Shaping an antibody Fv against a Streptomyces anti-anti-sigma factor

This site on a Streptomyces anti-anti-sigma factor poses a mixed chemical problem. Its largely helical surface sets hydrophobic side chains beside charged ones and exposed backbone groups, so a binder must cover nonpolar patches without stranding polar atoms away from water. All structures and effects described here come from a structural model and are plausible predictions that no experiment has checked.

Target sequence: MSLNSIELARQDRVAVVTLRHDIDLENGSEVTAAFQRARTESGTEATLLDLAELTFADSALLNLILLARAEHEQAQRPFVLCGPLHSAIQRLFEITGVIDILIVADTHEDGLRQLNKLLDG

Starting Fv: VH: QVQLVQSGAEVKKPGASVKVSCKASGYTFTSDGTHWVRQAPGQGLEWMGYIHAEFGTTKYNEKFKGKATMTSDTSASTAYMELSSLRSDDTAVYYCARLTVINLLLDYWGQGTTVTVSS VL: DIVMTQSPSTLSASVGDRVTITCKASQSIDDDLAWYQQKPGKAPKLLISDASTLQSGVPSRFSGSGSGTEFTLTISSLQPDDFATYFCQQDDSVPFTFGQGTKLEIK

This is the structural model for those sequences.
Amino acid sequence: MSLNSIELARQDRVAVVTLRHDIDLENGSEVTAAFQRARTESGTEATLLDLAELTFADSALLNLILLARAEHEQAQRPFVLCGPLHSAIQRLFEITGVIDILIVADTHEDGLRQLNKLLDG
Amino acid sequence: QVQLVQSGAEVKKPGASVKVSCKASGYTFTSDGTHWVRQAPGQGLEWMGYIHAEFGTTKYNEKFKGKATMTSDTSASTAYMELSSLRSDDTAVYYCARLTVINLLLDYWGQGTTVTVSS
Amino acid sequence: DIVMTQSPSTLSASVGDRVTITCKASQSIDDDLAWYQQKPGKAPKLLISDASTLQSGVPSRFSGSGSGTEFTLTISSLQPDDFATYFCQQDDSVPFTFGQGTKLEIK
């Protein structure tokens, strides 16, 4: 029954949350749960938020992402996003300025590389 | 009803500074961005930058970096723009406008604040 | 910065005329274009978003079209209330940039 729009997976010591398609206010509780589970995923030390397949987002999702960043910061757990962002999402991030306060890697691979560097440093 | 009310007209001498206010009502001030746009006499519109209180972000058009400083007071639902080291070519009407995150539009504008810089 | 170029700069017309104002972007902005109307001493008023979406309360005689780099605002039958200055604005990326304006005057 779960749509494949929200996925939690593990890649080595990194919890990977993947958001796909359109994510809006109606998905809020599912997104919140995914971020909470990622932050507490056994055997992981960091979280990668993969947005490469995200095609639509609204202010509710932006607020949840910023809340997740704050909660990861409080837990001293690295939190990095990755693209490539679809043009609509890139525009949203740039126009709201969140692109300047989130760590957004160009690709999934680059995101993992950045997280591993943060964990090893 | 969404409303943005700006502070009154100002007459300043070169070298002075001015702080324009923009008080928001009818919406959750912190959830939307406040943008600033200027219009010199007989000229078009120039986007100056924004502040988004909830996200903690500000952005300036490079043309106004060092000239303008944008701040807000969330408890007063008020955005501010301070212009420093005023020159005669800073004479303009300064508008604040709301950008909604939902559709990314400058849909509601303040009435404008005329700043006149003359010696 | 994305340069927005409007034409004409001034347009003289009579009540009842059909008028068209053109806006060109220096690079593709998809449909991320807004049109504003401004009357003397007043703030701009948003008329059209996303190149063609008419804002609530705006008369249906206003329409917008285009995508990519070329856009038009059309007023199908000019009314006395329509004499104003019109601006296009790209909202594809910051800095937001405006066309220089088109002053629509009574003939």
């Amino acid at each position: 029954m779960s749509l494949n729009s929200i996925e939690l997976a593990r890649q080595d010591r990194v919890a990977v949350v993947t958001l796909r398609h359109d994510i809006d206010l109606e998905n809020g509780s599912e997104v919140t749960a995914a971020f909470q589970r990622a932050r507490t995923e056994s055997g992981t030390e960091a979280t990668l938020l993969d947005l490469a397949e995200l095609t639509f987002a609204d202010s509710a999702l932006l607020n949840l992402i910023l809340l997740a960043r704050a909660e990861h910061e409080q837990a001293q757990r690295p939190f990095v996003l990755c693209g490539p962002l679809h043009s609509a999402i890139q525009r949203l991030f740039e126009i709201t300025g969140v692109i300047d306060i989130l760590i957004v890697a160009d690709t999934h691979e680059d995101g993992l590389r950045q997280l591993n560097k943060l964990l090893d440093g | 009803q969404v409303q943005l009310v700006q502070s009154g007209a100002e007459v300043k001498k070169p070298g002075a500074s001015v702080k324009v206010s923009c008080k928001a009502s009818g919406y959750t001030f912190t959830s939307d961005g406040t943008h600033w746009v200027r219009q010199a006499p007989g000229q078009g519109l120039e986007w100056m930058g924004y502040i988004h209180a909830e996200f903690g972000t500000t952005k300036y058009n490079e043309k106004f970096k060092g000239k303008a400083t944008m701040t807000s007071d969330t408890s007063a639902s008020t955005a501010y723009m301070e212009l420093s080291s005023l020159r005669s070519d800073d004479t303009a009407v300064y508008y604040c406008a709301r950008l909604t995150v939902i559709n990314l539009l400058l849909d509601y504008w303040g009435q404008g604040t005329t700043v006149t810089v003359s010696s | 910065d994305i340069v927005m170029t409007q034409s004409p700069s001034t347009l003289s017309a009579s009540v009842g005329d059909r008028v068209t104002i053109t806006c060109k972007a220096s690079q593709s902005i998809d449909d991320d274009l807004a049109w504003y109307q401004q009357k003397p001493g007043k703030a701009p008023k948003l008329l059209i978003s996303d190149a063609s979406t008419l804002q609530s309360g705006v008369p249906s005689r206003f329409s917008g079209s285009g995508s990519g780099t070329e856009f038009t605002l059309t007023i199908s039958s000019l009314q006395p209330d329509d004499f104003a200055t019109y601006f296009c604005q790209q909202d594809d990326s910051v800095p937001f940039t405006f066309g220089q304006g088109t002053k629509l005057e009574i003939k």

HC and LC mark residues of the antibody's heavy and light chains, numbered sequentially along each chain. Each candidate is built from and compared with the reference, the best design so far, which is initially the starting Fv.

Candidate 1 is HC T57→Y, in CDR-H2. The threonine hydrogen-bonds to the backbone of target T96 and rests against G97. Predicted affinity decreases sharply. The tyrosine cannot be placed reliably, but its ring may be too large to sit so near the target backbone.

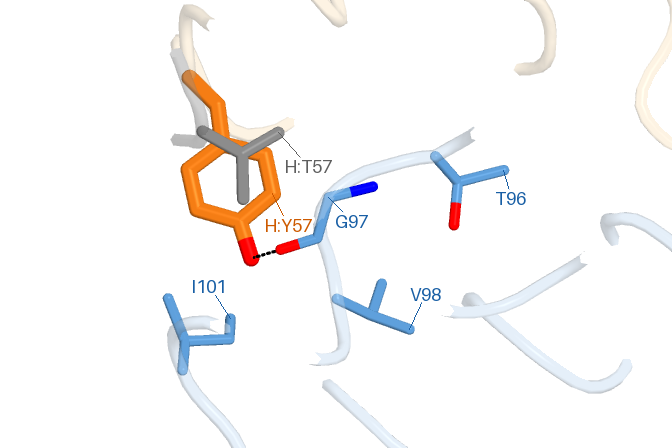
HC T57→Y is shown near target T96, G97, V98 and I101, with the old side chain gray, the new one orange and the target blue. Dashes in these pictures mark polar contacts in a single prediction; the text goes by what most predictions agree on, which may be fewer bonds.

Candidate 2 combines HC H52→Q + HC T57→L + LC D91→W. The histidine grazes target T96, the threonine bonds to that residue's backbone, and the aspartate holds target R91 through a salt bridge and a backbone hydrogen bond. The result is a large decrease in predicted affinity, with an uncertain binding mode. Lost polar interactions are a plausible cause, though no single mutation can be blamed.

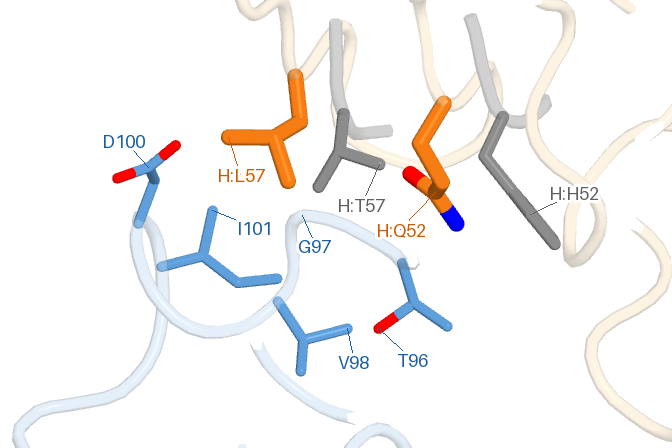
HC T57→L and HC H52→Q appear beside target T96, G97 and V98.

Candidate 3, LC D91→P, changes only that CDR-L3 partner of target R91. Predicted affinity decreases steeply, and no dependable structure emerges. Proline removes the charge and constrains the loop, so it could disturb both interactions with the arginine.

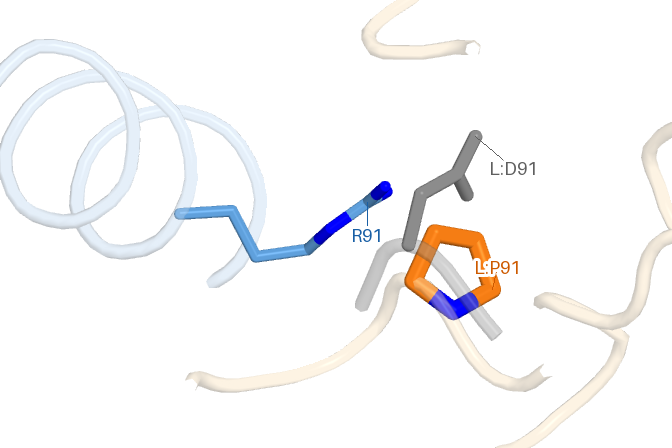
LC D91→P is shown with target R91.

Candidate 4, HC T57→M, replaces the contact with target T96 and G97 with a flexible side chain. Predicted affinity again decreases greatly, leaving the new contacts unclear. Since methionine and tyrosine both fare badly, the position probably suits a short side chain with a hydroxyl near the backbone.

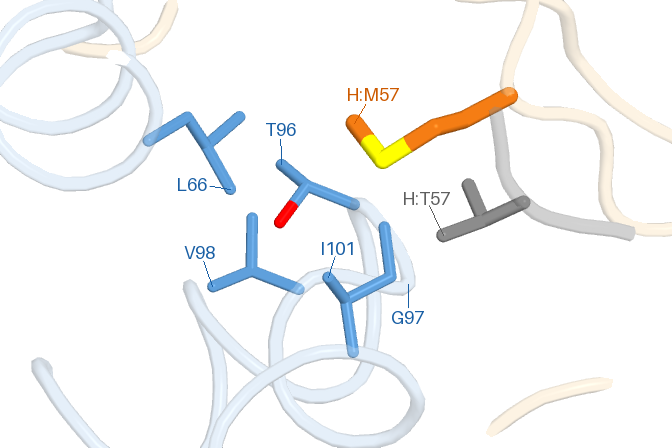
HC T57→M appears with target L66, T96, G97 and I101.

Candidate 5 carries HC H52→F + LC V94→S + LC F96→T. The histidine lies at the edge of target T96, while both LC residues press against target I95. A large decrease in predicted affinity follows. The geometry is unresolved, but two small polar residues would likely cover the isoleucine poorly, and the new HC ring may also contribute.

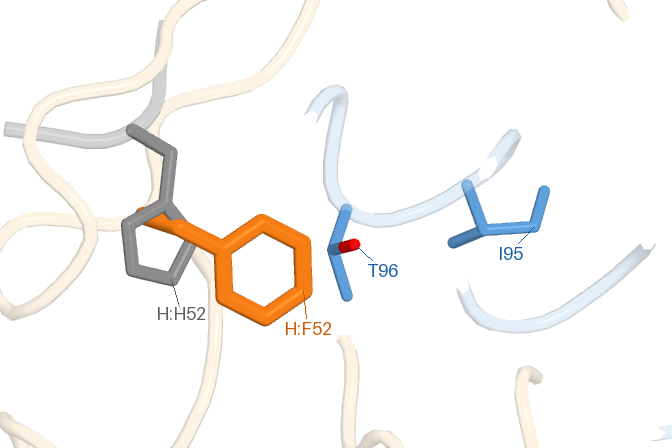
HC H52→F is shown beside target I95 and T96.

Candidate 6 is HC Y50→K + HC T57→L + LC D92→Q. The tyrosine bonds to the backbone of target E94 and G97 and lies over I95 and T96. The threonine bonds to target T96, and the aspartate brushes target R91 and I95. Predicted affinity decreases sharply, with no trustworthy placement. Removing two hydroxyls that bind the same stretch of backbone may explain it.

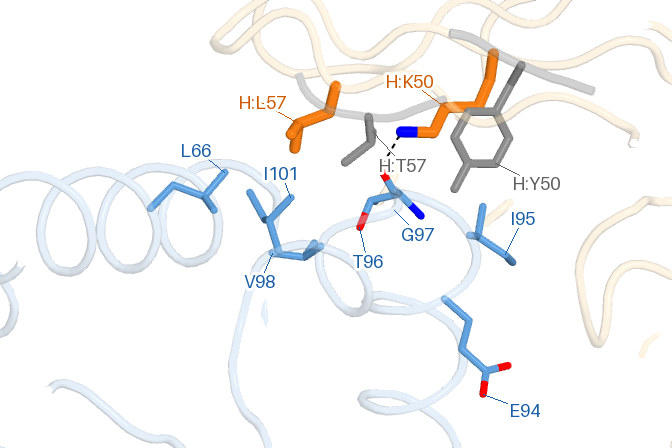
HC Y50→K and HC T57→L appear along target E94 through V98.

Candidate 7 joins HC Y50→E + HC L104→D + LC F96→V. All three original residues touch target I95, and the leucine also meets R91 and L92. Predicted affinity decreases by a wide margin. The arrangement is uncertain, but two carboxylates in a hydrophobic contact would presumably be costly to strip of water.

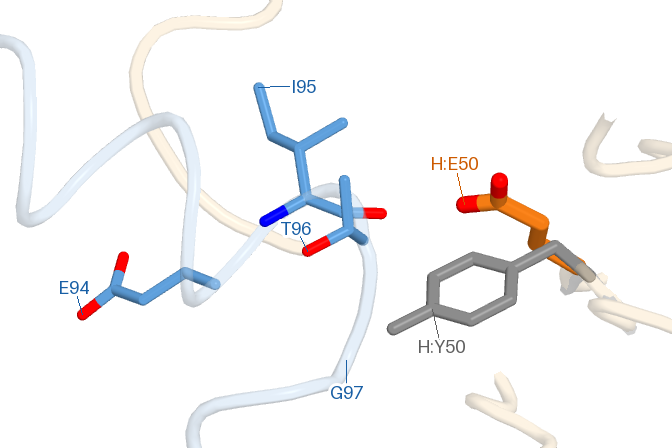
HC Y50→E is laid onto the earlier design's pose, near target E94 through G97.

Candidate 8, LC S93→T, alters a serine in marginal contact with target E94. Predicted affinity decreases. The threonine has no well-defined placement, and so faint an original contact does not explain the loss.

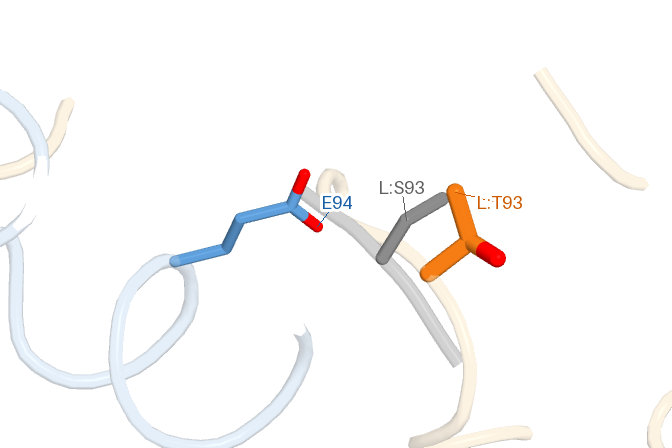
LC S93→T is shown with target E94.

Candidate 9 is LC D32→F, in CDR-L1, where the aspartate lies against target R91 and forms a salt bridge with it. Predicted affinity increases, and this candidate becomes the reference. Phenylalanine gives up the salt bridge but keeps the packing. An aromatic face can sit favorably against arginine, and LC D91 may already supply enough countercharge.

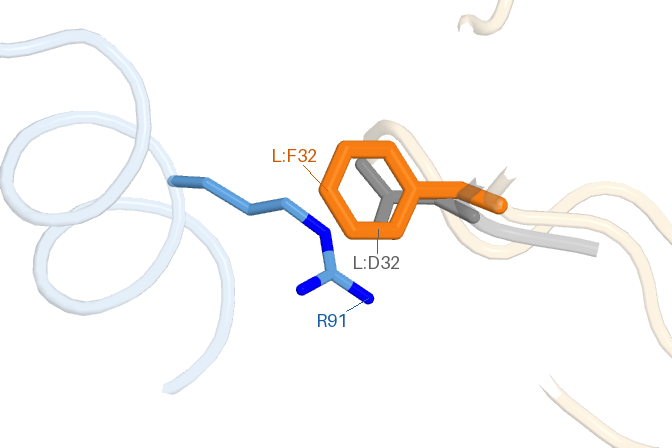
LC D32→F is shown with target R91.

Candidate 10, HC L104→Q, changes the CDR-H3 leucine nestled among target R91, L92 and I95. There is a steep decrease in predicted affinity, and the complex is poorly defined. Glutamine is similar in size, which points to its polarity as the likely problem.

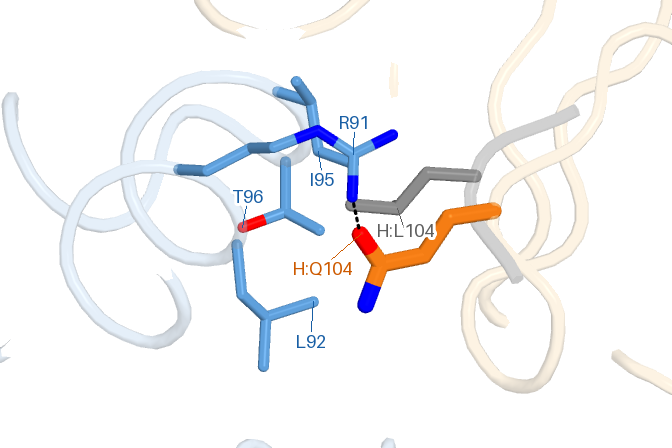
HC L104→Q appears among target R91, L92, I95 and T96.

Candidate 11 combines HC F55→Q + LC D92→Y + LC V94→H. The phenylalanine contacts target L62, L66, T96 and V98, the aspartate now makes a backbone hydrogen bond to target R91, and the valine touches target I95. Predicted affinity decreases greatly. No reliable contacts can be read, and although losing the ring from its hydrophobic patch is a likely cause, that change is not isolated.

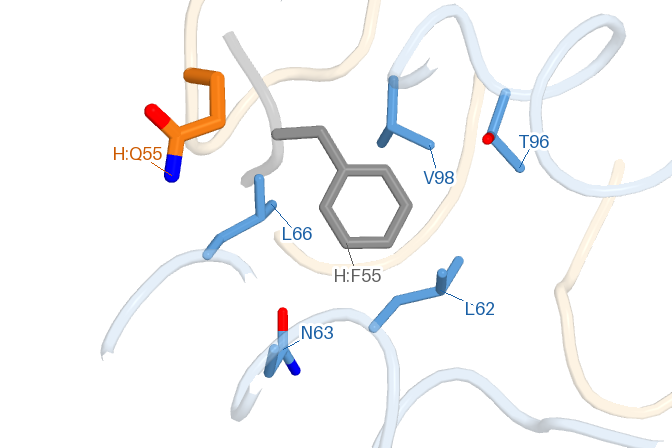
HC F55→Q is laid onto the earlier design's pose, near target L62, L66, T96 and V98.

Candidate 12 is HC I102→T, at a CDR-H3 position without any consistent target contact. Predicted affinity is essentially unchanged, so the reference stays. The threonine also makes no lasting contact, which fits the neutral result.

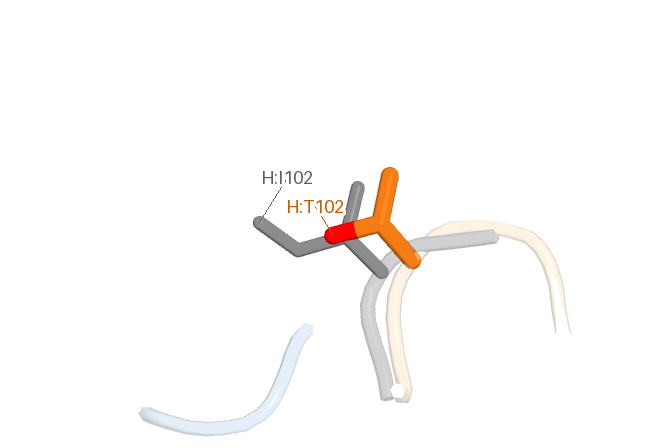
HC I102→T is shown with no target residue close enough to draw.

Candidate 13, HC E54→G, removes a CDR-H2 side chain that touches target N63 and, in the current reference, hydrogen-bonds to it. Predicted affinity increases, and the mutation joins LC F32 in the reference. Glycine hardly reaches target N63, but HC F55 now packs against it, and HC I102 meets target F56. Meanwhile HC T57 loses contact with target I101, and HC L99 with target I95. The extra room or flexibility may let the neighboring ring settle more fully.

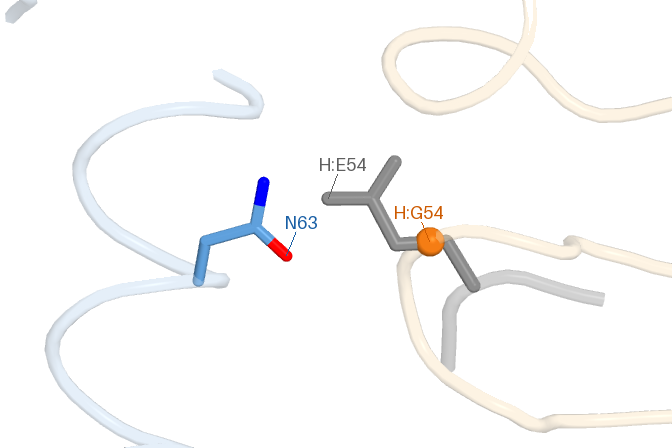
HC E54→G is shown with target N63.

Candidate 14 is HC G54→P + HC F55→L + LC D91→L. The glycine skims target N63, the phenylalanine spans a patch that now includes target S59 and N63, and the aspartate pairs with target R91. Predicted affinity decreases sharply, with no clear binding mode. A stiffer loop, a smaller hydrophobic surface and a missing salt bridge could each contribute.

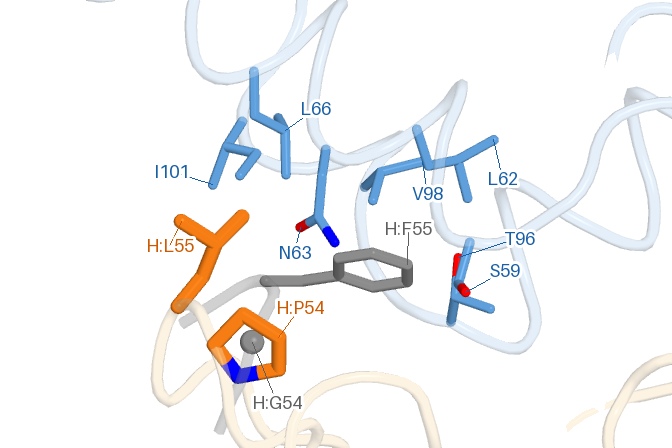
HC F55→L and HC G54→P are laid onto the earlier design's pose, near target S59, L62, N63 and L66.

Candidate 15 carries HC I102→T + HC N103→T + LC D92→E. The isoleucine touches target F56, the asparagine has no regular partner, and the aspartate makes a backbone hydrogen bond to target R91. An increase in predicted affinity brings all three mutations into the reference. HC T102 now lies against target D58, HC T103 remains free, LC E92 keeps the backbone bond, and HC L99 regains target I95. Threonine may suit its polar neighbor, but that mutation alone is neutral in an earlier background, so the credit belongs to the set.

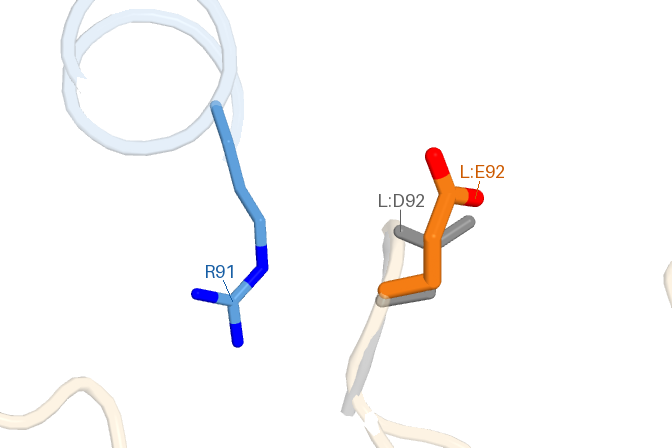
LC D92→E is shown with target R91.

Candidate 16, HC V101→T, swaps a methyl for a hydroxyl where CDR-H3 meets target S59. Here predicted affinity decreases. Threonine keeps that contact, but HC L99 loses target I95, suggesting that the nonpolar valine helps the surrounding loop to pack.

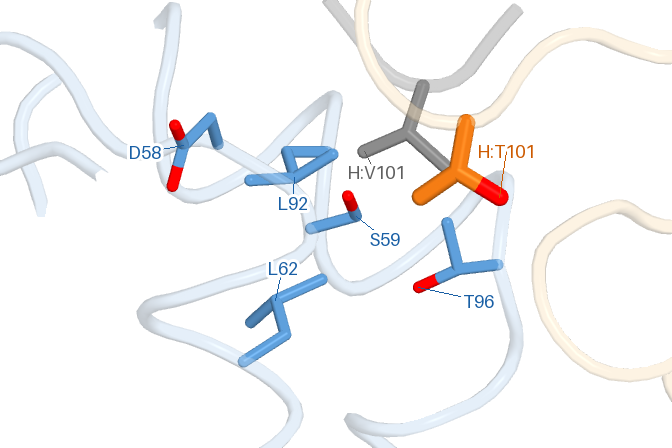
HC V101→T appears near target D58, S59, L62 and L92.

Candidate 17 repeats HC L104→Q in the current reference, where the leucine still contacts target R91, L92 and I95. The decrease in predicted affinity is again large, and the glutamine cannot be located with confidence. The same result in two backgrounds suggests a need for hydrophobic contact here.

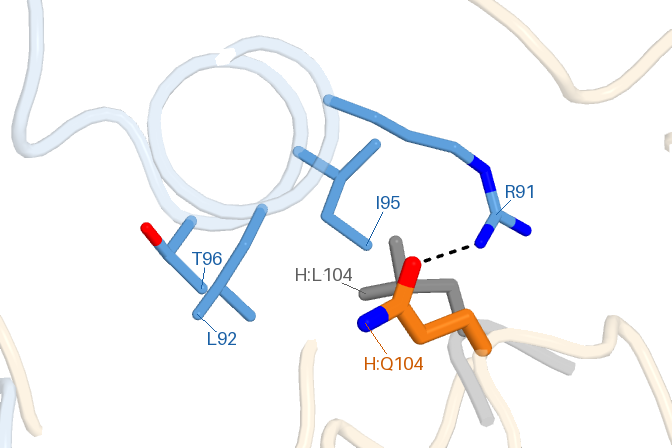
HC L104→Q is shown with target R91, L92, I95 and T96.

The best design of the series is candidate 15, with predicted affinity far above that of the starting Fv. It carries HC E54→G + HC I102→T + HC N103→T + LC D32→F + LC D92→E.

Final Fv: VH: QVQLVQSGAEVKKPGASVKVSCKASGYTFTSDGTHWVRQAPGQGLEWMGYIHAGFGTTKYNEKFKGKATMTSDTSASTAYMELSSLRSDDTAVYYCARLTVTTLLLDYWGQGTTVTVSS VL: DIVMTQSPSTLSASVGDRVTITCKASQSIDDFLAWYQQKPGKAPKLLISDASTLQSGVPSRFSGSGSGTEFTLTISSLQPDDFATYFCQQDESVPFTFGQGTKLEIK

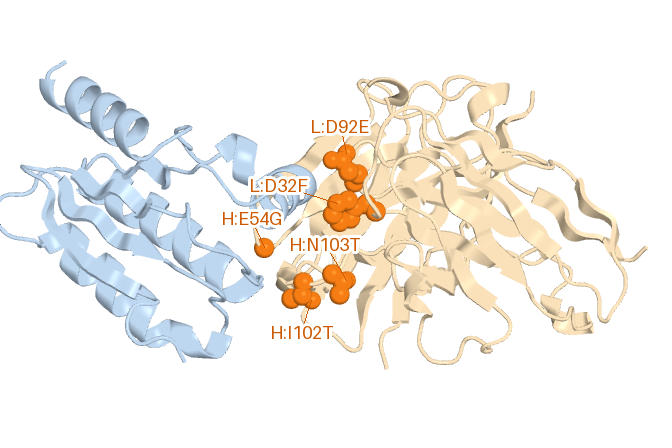
The whole final complex shows the target in pale blue and the binder in pale orange, with side chains that differ from the start as orange spheres.

The predictions favor a binder that covers target I95 with nonpolar surface from HC Y50, HC L99, HC L104 and LC F96, with valine retained at HC 101. They favor an aromatic HC F55 on the patch around target L62, L66 and V98, with glycine beside it. HC Y50 and the compact HC T57 hydrogen-bond to the target backbone around T96, and HC K59, never varied, pairs with target D100. Target R91 is best served by a ring at LC 32, a carboxylate at LC 91 and backbone hydrogen bonds involving LC 91 and 92.

Single mutations argue against polar replacements at HC 101 and 104, bulky side chains at HC 57, proline at LC 91 and threonine at LC 93. The predictions also favor keeping the rings of HC Y50, HC F55 and LC F96, though that advice rests on their modelled contacts and on candidates with several mutations at once.